Designing an antibody Fv against a DUF6922 domain

The target is a bacterial DUF6922 domain-containing protein, possibly just one domain of it: MEFNKNLFWDVQVETLDLEKHARFIIERVVSRGNRQDWQLLKRVYGKERIRDEAVRIRSLDKKTVSFLSVYLGLEKAEFRCCS

The starting binder is an antibody Fv: VH: QVQLQQSGAELMKPGASVKISCKSTGYTSPIIIIEWIKQRPGHGLEWIGEINLSIGGRNYNEKFKGKATFTADTSSNTAYMQLSSLTFEDSAVYYCARIVLTGNGISGYYWGQGTSVTVSS VL: DIVMTQSPSSLSASLGGRVTITCKASQDVGKYVGWYQHRPGKGPRLLIHYSGNLAPGIPSRFSGGGSGRDYSFNISNLEPEDIATYYCLQDFLDYTFGGGTKLEIK

Structure prediction before any mutation:
């Protein structure tokens, strides 16, 4: 796993699948990841997949929503966490 | 060692489409990301976008949305870029590139030899 | 879109000399700036990433720095192989190259 293992303290990292667990991985990286983790996330999933998953995340903190709104070009009301 | 082999030069007419390939060999990684770069004579380099060969993640420069489409064959570690509705401005050398990441940084950055696309009537 | 304004567009310098190239971003790009060398007849080569980190195998006579909107790139002890066009690239939100700097050595 190229992502920082510390993001996944509560699961066995070897059981994570990039495709199946995309929303979970995206949520952890955007909420808790460092700059390197974020750069890797963009490269792994692409902007369109990150948008599709991020708008469906149930709970995101205020700073994370603001960052994603700018990155994705979306209004905050478009996020499930905020509508 | 990572090597990137691109398909050969293309001579095309305006309005046509062309598909360029980029095959990565050597170092195997669970994540292989191929970037595409355009160089027109006298215009420097433009980043077109990138594709993750493993799960199909894609990022496009907005300027190239609708022009470039990325696909991949994961069994052969080959990335493809299709350019549609060709115009004279699409005449350029197109490079693919691969970044290799280890630990906390870039461990390598490898470029293909370039594919020349010439669009003429 | 983030614009990278690269200066100068061309340089002429002597062997063993020193040059500086700058890029100014249209917004804060958080040090997500790299520097590339494109020599005639060769593919582009990454020299510097994350503002100041040398890419593997790149000699320490290449260096970079800066933050926020203002970034610089330096070559010292110029060698004939340094004849090339140099580009900055930001990869903060999307990807944008600067206009390039053509370096000639007299």
């Amino acid at each position: 796993m190229e992502f920082n293992k510390n993001l996944f303290w509560d699961v066995q990292v070897e059981t994570l699948d990039l495709e199946k667990h995309a929303r979970f991985i995206i949520e952890r990286v955007v909420s808790r990841g460092n700059r390197q983790d974020w750069q890797l996330l963009k490269r792994v999933y692409g902007k369109e997949r990150i948008r599709d998953e991020a708008v469906r995340i149930r709970s995101l903190d205020k700073k994370t929503v603001s960052f994603l709104s700018v990155y994705l070009g979306l209004e905050k009301a478009e996020f499930r966490c905020c509508s | 060692q990572v090597q990137l082999q691109q398909s050969g030069a293309e001579l095309m007419k305006p309005g046509a489409s062309v598909k360029i390939s980029c095959k990565s060999t050597g170092y195997t990684s669970p994540i292989i990301i191929i970037e595409w770069i355009k160089q027109r004579p006298g215009h420097g380099l433009e980043w077109i976008g990138e594709i993750n060969l493993s799960i199909g993640g894609r990022n496009y420069n907005e300027k190239f949305k609708g022009k470039a489409t990325f696909t991949a064959d994961t069994s052969s570690n080959t990335a493809y870029m299709q350019l549609s509705s060709l115009t004279f401005e699409d005449s350029a050398v197109y490079y693919c590139a691969r970044i290799v990441l280890t630990g906390n940084g870039i461990s390598g950055y490898y470029w293909g030899q370039g594919t020349s696309v010439t669009v003429s009537s | 879109d983030i614009v990278m304004t690269q200066s100068p567009s061309s340089l002429s310098a002597s062997l063993g000399g020193r040059v500086t190239i700058t890029c100014k971003a249209s917004q804060d790009v958080g040090k997500y700036v790299g520097w590339y060398q494109h020599r005639p007849g060769k593919g582009p080569r990454l020299l510097i990433h994350y503002s100041g980190n040398l890419a593997p195998g790149i000699p320490s006579r290449f260096s970079g720095g800066g933050s926020g909107r203002d970034y610089s790139f330096n070559i010292s002890n110029l060698e004939p192989e340094d004849i090339a066009t140099y580009y900055c690239l930001q990869d903060f939100l999307d990807y944008t190259f600067g206009g390039g700097t053509k370096l000639e050595i007299k």

The site consists of the target's helical residues Arg35, Gln36, Trp38 to Leu40, Lys42 to Tyr45, Lys47, Phe67, Val70 and Tyr71, with Met1, Leu18, Glu19 and Gly46 in loops. Binder residues carry H: for the heavy chain or L: for the light, numbered sequentially along each chain; unprefixed residues are the target's. Every structure and change in binding here is computed, not measured.

At the start, Arg43 forms salt bridges with H:Glu35, H:Glu50 and L:Asp91, while H:Ile31 and H:Ile55 lie against Leu18 and Val44. Each trial applies its swaps to the incumbent, the best design so far.

Once H:G57P is made, the binder is predicted to grip the target far more loosely than the incumbent does. H:Gly57, in CDR-H2, only grazes Val44, Tyr45 and Gly46, yet with proline no reliable complex emerges. Proline restricts the backbone, so it probably distorts a loop whose neighbouring residues hydrogen-bond to the target.

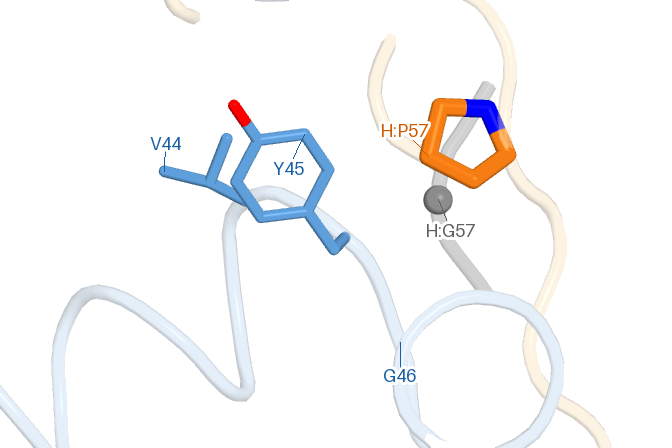
H:G57P beside Val44, Tyr45 and Gly46, with the old side chain gray, the new one orange and target residues blue. Here and below, any dashes link polar atoms that lie close in one sampled model; some don't hold up in repeat predictions, and the text doesn't count them.

Introducing L:Y50E leaves predicted affinity about unchanged. L:Tyr50, in CDR-L2, rests against Arg35. Glutamate could in principle pair with that arginine, but it merely brushes Gln36. The tyrosine contact seems dispensable, and the starting design stays.

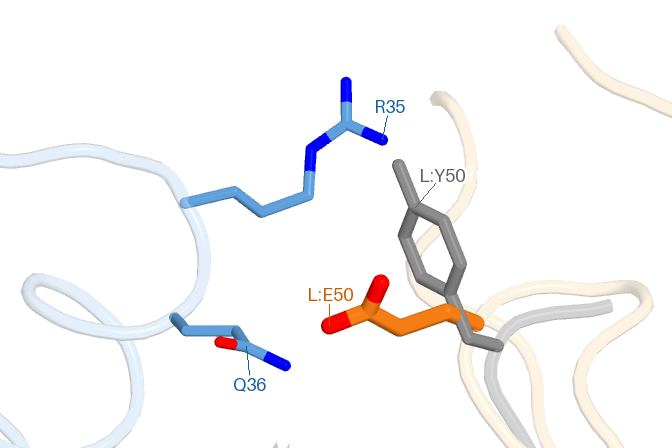
L:Y50E with Arg35 and Gln36.

The modelled complex suggests that H:N52W/H:G105S greatly loosens binding. H:Asn52 in CDR-H2 sits against Val44 and hydrogen-bonds to its backbone, while H:Gly105 in CDR-H3 hardly reaches Gln36. The variant has no trustworthy placement. A bulky tryptophan replacing a snug amide is the likelier culprit, though the swaps are not separated.

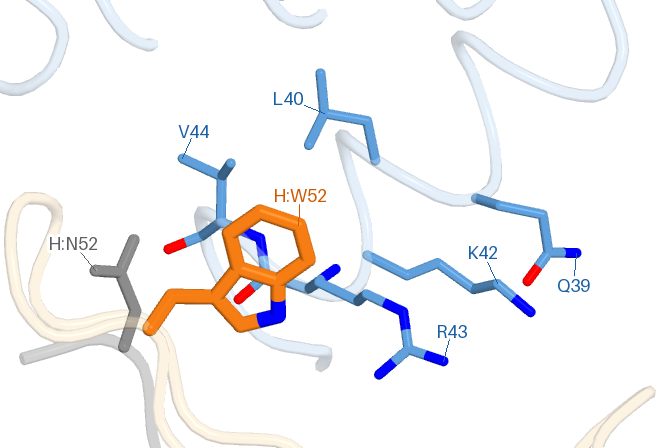
H:N52W laid onto the earlier design's pose, with Gln39, Leu40, Lys42, Arg43 and Val44.

The predicted affinity of the H:I55T variant comes out far behind the incumbent's. H:Ile55 in CDR-H2 nestles against Leu18, Val44 and Tyr45; with threonine, the binding position becomes uncertain. Threonine is also beta-branched, but smaller and polar, so this patch appears to need a substantial hydrophobic partner.

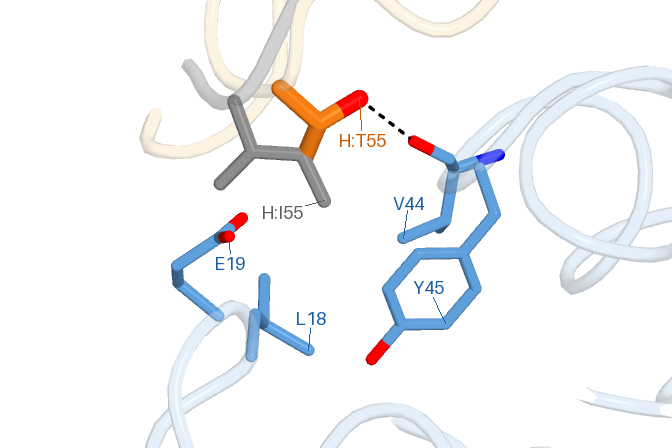
H:I55T with Leu18, Glu19, Val44 and Tyr45.

For H:N59D/H:G105N, the predicted affinity is sharply down. H:Asn59 in CDR-H2 hydrogen-bonds to the backbone of Lys42 and Lys47 and lies against Gly46, whereas H:Gly105 is marginal. No dependable complex results. Aspartate keeps asparagine's shape but cannot donate hydrogen bonds, which may matter more than the nearby lysines' charge. The glycine swap could also contribute.

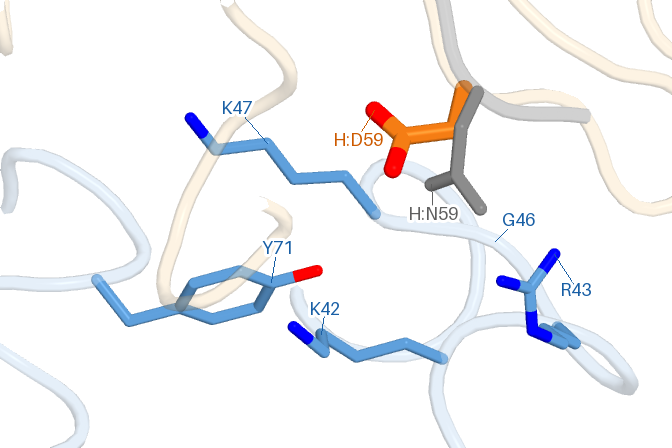
H:N59D with Lys42, Arg43, Gly46, Lys47 and Tyr71.

With H:I33Y/L:Y95D made, the binder is expected to hold the target much more loosely. H:Ile33 in CDR-H1 presses on Arg43, which L:Tyr95 in CDR-L3 only skims. The variant cannot be placed with confidence. Tyrosine may crowd the arginine, or another acid may disturb an already acidic pocket; this trial cannot say which.

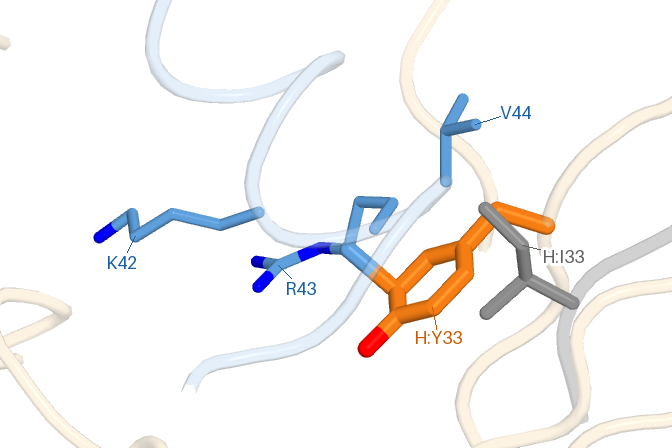
H:I33Y with Lys42, Arg43 and Val44.

Introducing H:N59Y greatly lowers predicted affinity and leaves no convincing pose. This time H:Asn59 changes alone, so the position itself matters. Both aspartate and tyrosine lack its amide, suggesting that the bonds to the Lys42 and Lys47 backbone need that compact group.

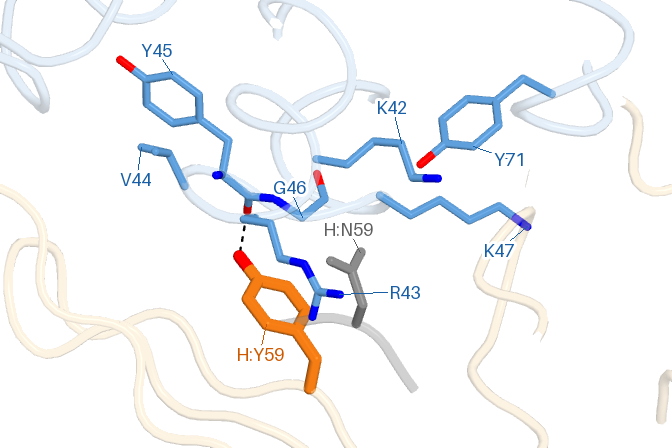
H:N59Y with Lys42 through Lys47 and Tyr71.

Modelling suggests that H:E50Y/L:F92K loosens binding. H:Glu50 in CDR-H2 lies against Arg43 and forms a salt bridge with it, and L:Phe92 in CDR-L3 bonds to Lys42 through its backbone. The variant's placement is unreliable. Removing an acid and adding a base both look ill-suited to this basic helix, but their shares are unknown.

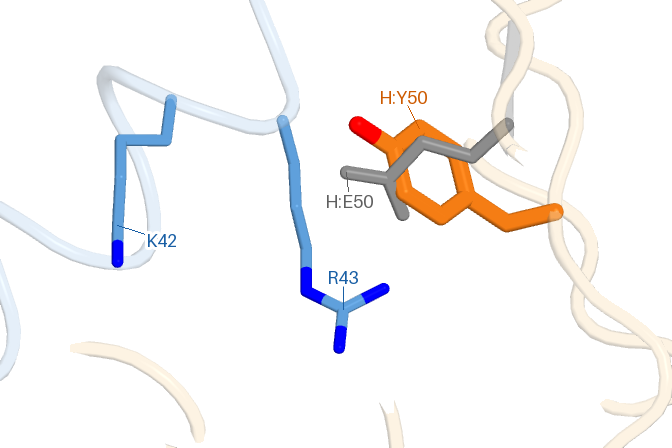
H:E50Y with Lys42 and Arg43.

Set against the incumbent, H:R58S/H:G103V falls far behind in predicted affinity, again without a credible complex. H:Arg58 in CDR-H2 makes a backbone-to-backbone hydrogen bond with Lys47, and the backbone of H:Gly103 in CDR-H3 bonds to Gln36. Both bonds could in principle survive new side chains, so the contacts do not explain the loss. Altered loop shape is one possibility.

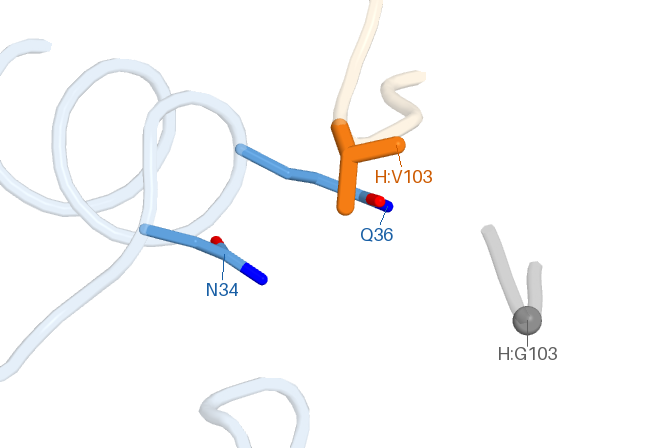
H:G103V laid onto the earlier design's pose, with Asn34 and Gln36.

For H:L101Y/H:N104Q, predicted affinity is essentially flat. In CDR-H3, H:Leu101 just reaches Leu40, whereas tyrosine lies against Glu2, Leu40 and Arg43 and hydrogen-bonds to the last. H:Ser29 also gains a bond to Glu2, while H:Gln104 loses the asparagine's faint contact with Gln36. Added contacts need not add affinity, perhaps because burying polar groups has a cost. The starting design remains the incumbent.

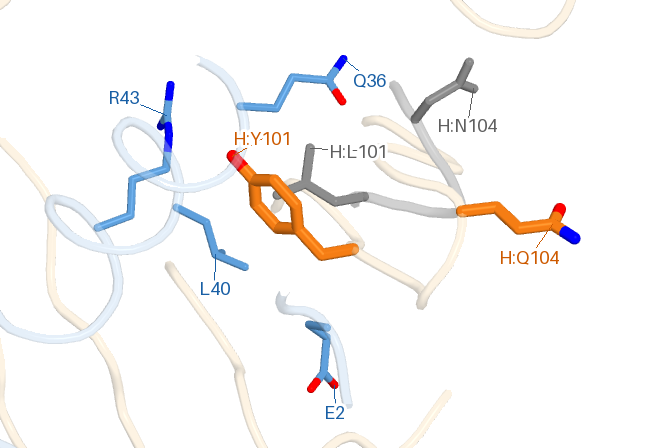
H:L101Y/H:N104Q with Glu2, Gln36, Leu40 and Arg43.

Once L:G30D/L:Y95S is made, the binder is predicted to grip more tightly. L:Gly30 in CDR-L1 has no lasting target contact, but aspartate there forms a salt bridge with Arg35. L:Ser95 gives up the tyrosine's slight touch on Arg43. The new charge pair is a plausible cause, although neither swap is tested alone. Both carry forward in the new incumbent.

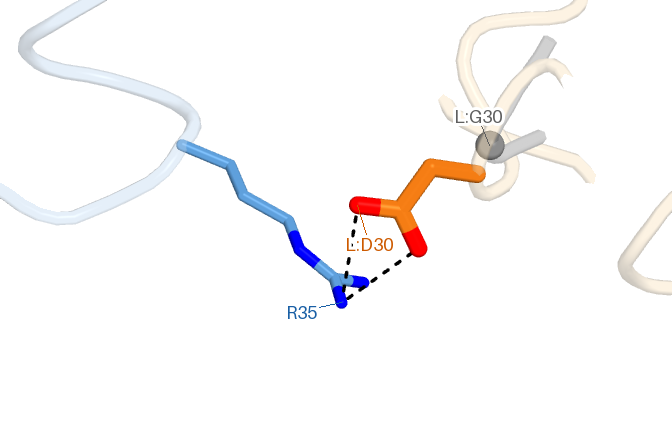
L:G30D with Arg35.

Introducing H:I99T leaves predicted affinity about where it is. In this incumbent, H:Ile99 of CDR-H3 only grazes Arg43, as does threonine. H:Glu50 settles against Arg43 while L:Asp91 loses its salt bridge to it. The same substitution is costly at H:Ile55, probably because that side chain is more closely engaged. The swap is not kept.

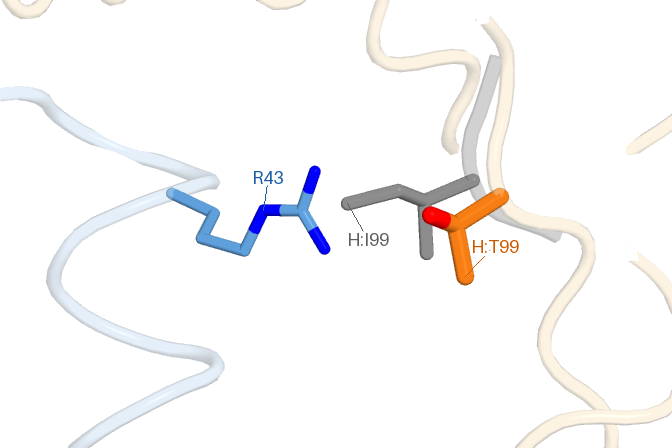
H:I99T with Arg43.

The modelled complex suggests that H:G103D/H:N104E tightens binding. H:Gly103, by now only near Glu2, becomes an aspartate resting on Gln36; H:Glu104 drops the asparagine's light contact with Gln36. Elsewhere H:Ile31 meets Leu40, H:Glu50 meets Arg43 and H:Leu101 meets Met1, while L:Tyr50 leaves Arg35. Neither new acid forms a salt bridge, so general attraction to the basic site or a reseated CDR-H3 may be responsible. Both swaps join the incumbent.

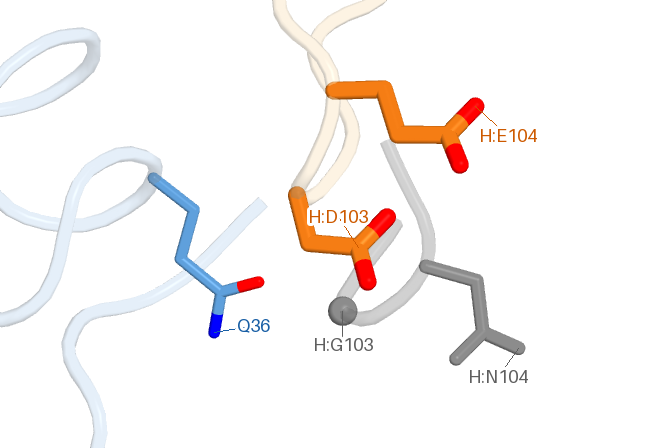
H:G103D/H:N104E with Gln36, the old binder laid onto the new pose.

The H:I106V variant comes out ahead in predicted affinity. H:Ile106 in CDR-H3 presses on Arg43, whereas the shorter valine only brushes Gln39 and Arg43. L:Tyr32 now lies against Trp38, L:Tyr50 returns to Arg35, and L:Phe92 shifts a backbone hydrogen bond from Gln39 to Trp38. Meanwhile H:Leu101 loosens from Arg43 and H:Asp103 from Gln36. Trimming a methyl group seems to let the helix settle better against the light chain, and this becomes the incumbent.

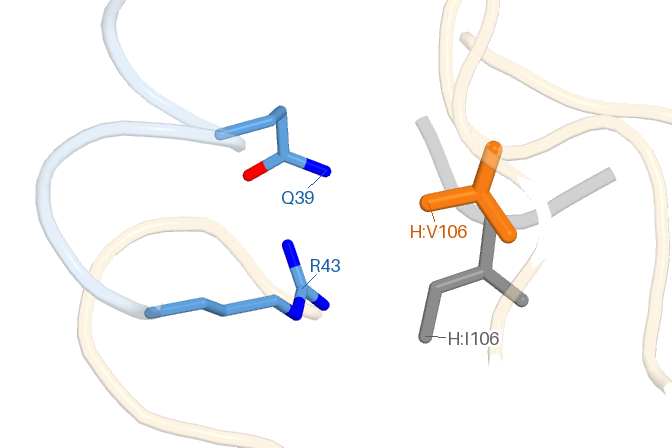
H:I106V with Gln39 and Arg43.

For H:D103N, predicted affinity drops steeply. H:Asp103 hardly touches Gln36, and asparagine makes no persistent contact. H:Ile31 trades Leu18 for Glu2 and H:Asn59 meets Gly46, while H:Ile99 loses Arg43 and H:Leu101 loses Met1. The local contacts do not explain so large a fall. The two side chains are nearly the same size, which points to charge or loop shape, though uncharged glycine is workable here in earlier designs.

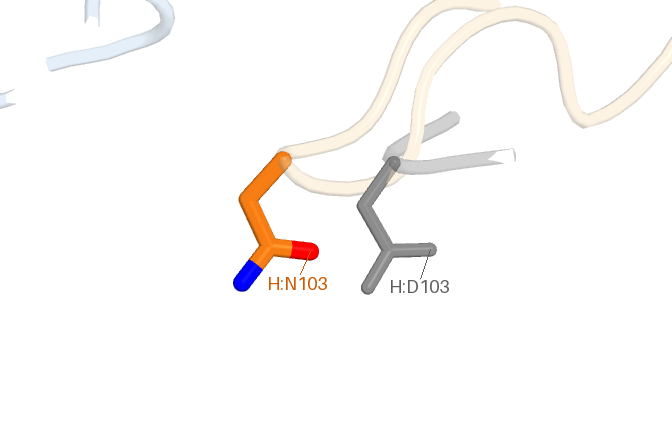
H:D103N, the old binder laid onto the new pose, with no target residue close enough to draw.

Once H:I55T/L:D91R is made, the predicted grip is far looser, and no pose is secure. The swaps remove the isoleucine from Leu18, Val44 and Tyr45, and reverse the charge of L:Asp91 in CDR-L3, which pairs with Arg43 and bonds to Lys42 through its backbone. Since H:I55T is very damaging alone, this says little about the arginine.

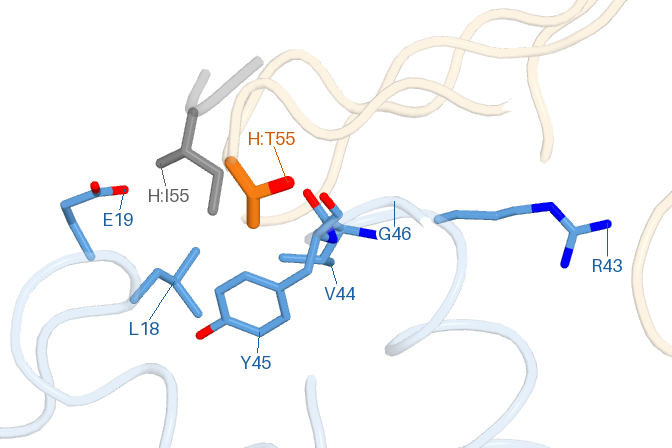
H:I55T laid onto the earlier design's pose, with Leu18, Glu19 and Arg43 through Gly46.

Introducing L:V33L/L:D91R decreases predicted affinity. Neither valine nor leucine at this CDR-L1 position holds a target contact. L:Arg91 keeps the backbone bond to Lys42 and adds one to Gln39, but puts a positive charge beside Arg43 in place of a salt bridge. H:Ile99 loses Arg43, and H:Leu101 loses Met1 and Gln39. Repulsion is the natural inference, though an indirect effect of the leucine is possible.

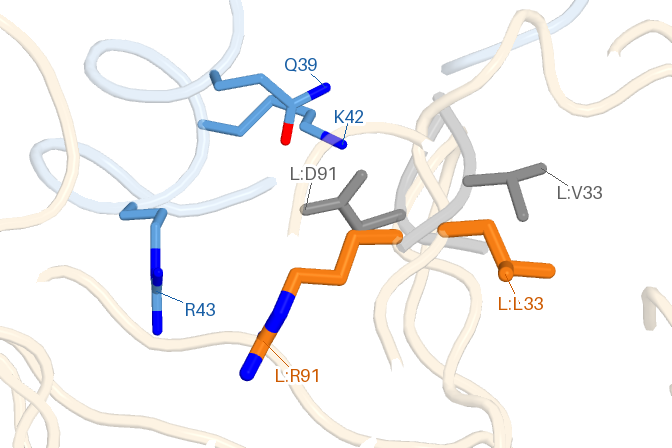
L:D91R/L:V33L with Gln39, Lys42 and Arg43.

The best design overall carries H:G103D/H:N104E/H:I106V/L:G30D/L:Y95S. It has a confidently modelled interface and is predicted to bind far better than the start: VH: QVQLQQSGAELMKPGASVKISCKSTGYTSPIIIIEWIKQRPGHGLEWIGEINLSIGGRNYNEKFKGKATFTADTSSNTAYMQLSSLTFEDSAVYYCARIVLTDEGVSGYYWGQGTSVTVSS VL: DIVMTQSPSSLSASLGGRVTITCKASQDVDKYVGWYQHRPGKGPRLLIHYSGNLAPGIPSRFSGGGSGRDYSFNISNLEPEDIATYYCLQDFLDSTFGGGTKLEIK

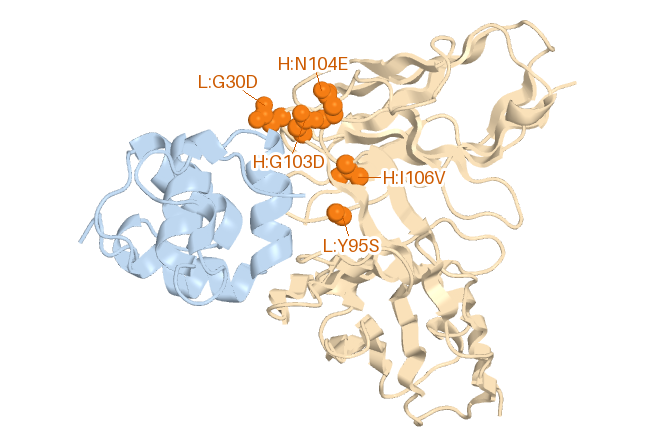
The final complex, target pale blue and binder pale orange, with side chains that differ from the start as orange spheres.

What the predictions favor is, first, an acidic pocket for Arg43: H:Glu35, H:Glu50 and L:Asp91, lined by H:Ile33 and H:Ile99, the latter also tolerating threonine. They favor hydrophobic side chains at H:Ile55, H:Ile31 and H:Leu101 over the surface formed by Met1, Leu18, Leu40, Val44 and Tyr45, and compact amides at H:Asn52 and H:Asn59 to bond with the target's backbone. On the light chain, L:Tyr32 covers Arg35, Trp38 and Gln39, while L:Phe92 and L:Leu93 reach Phe67 and, for the leucine, Tyr71.

Around this core they favor H:Asp103 and the smaller H:Val106. L:Asp30, L:Ser95 and H:Glu104 are supported only as parts of pairs, and the bridge from L:Asp30 to Arg35 is not a steady feature of the final model. They argue against proline at H:Gly57, a smaller polar residue at H:Ile55, a bulky ring at H:Asn59 and asparagine at H:Asp103. Less certainly, they also disfavor large rings at H:Ile33 or H:Asn52 and positive charge beside Arg43.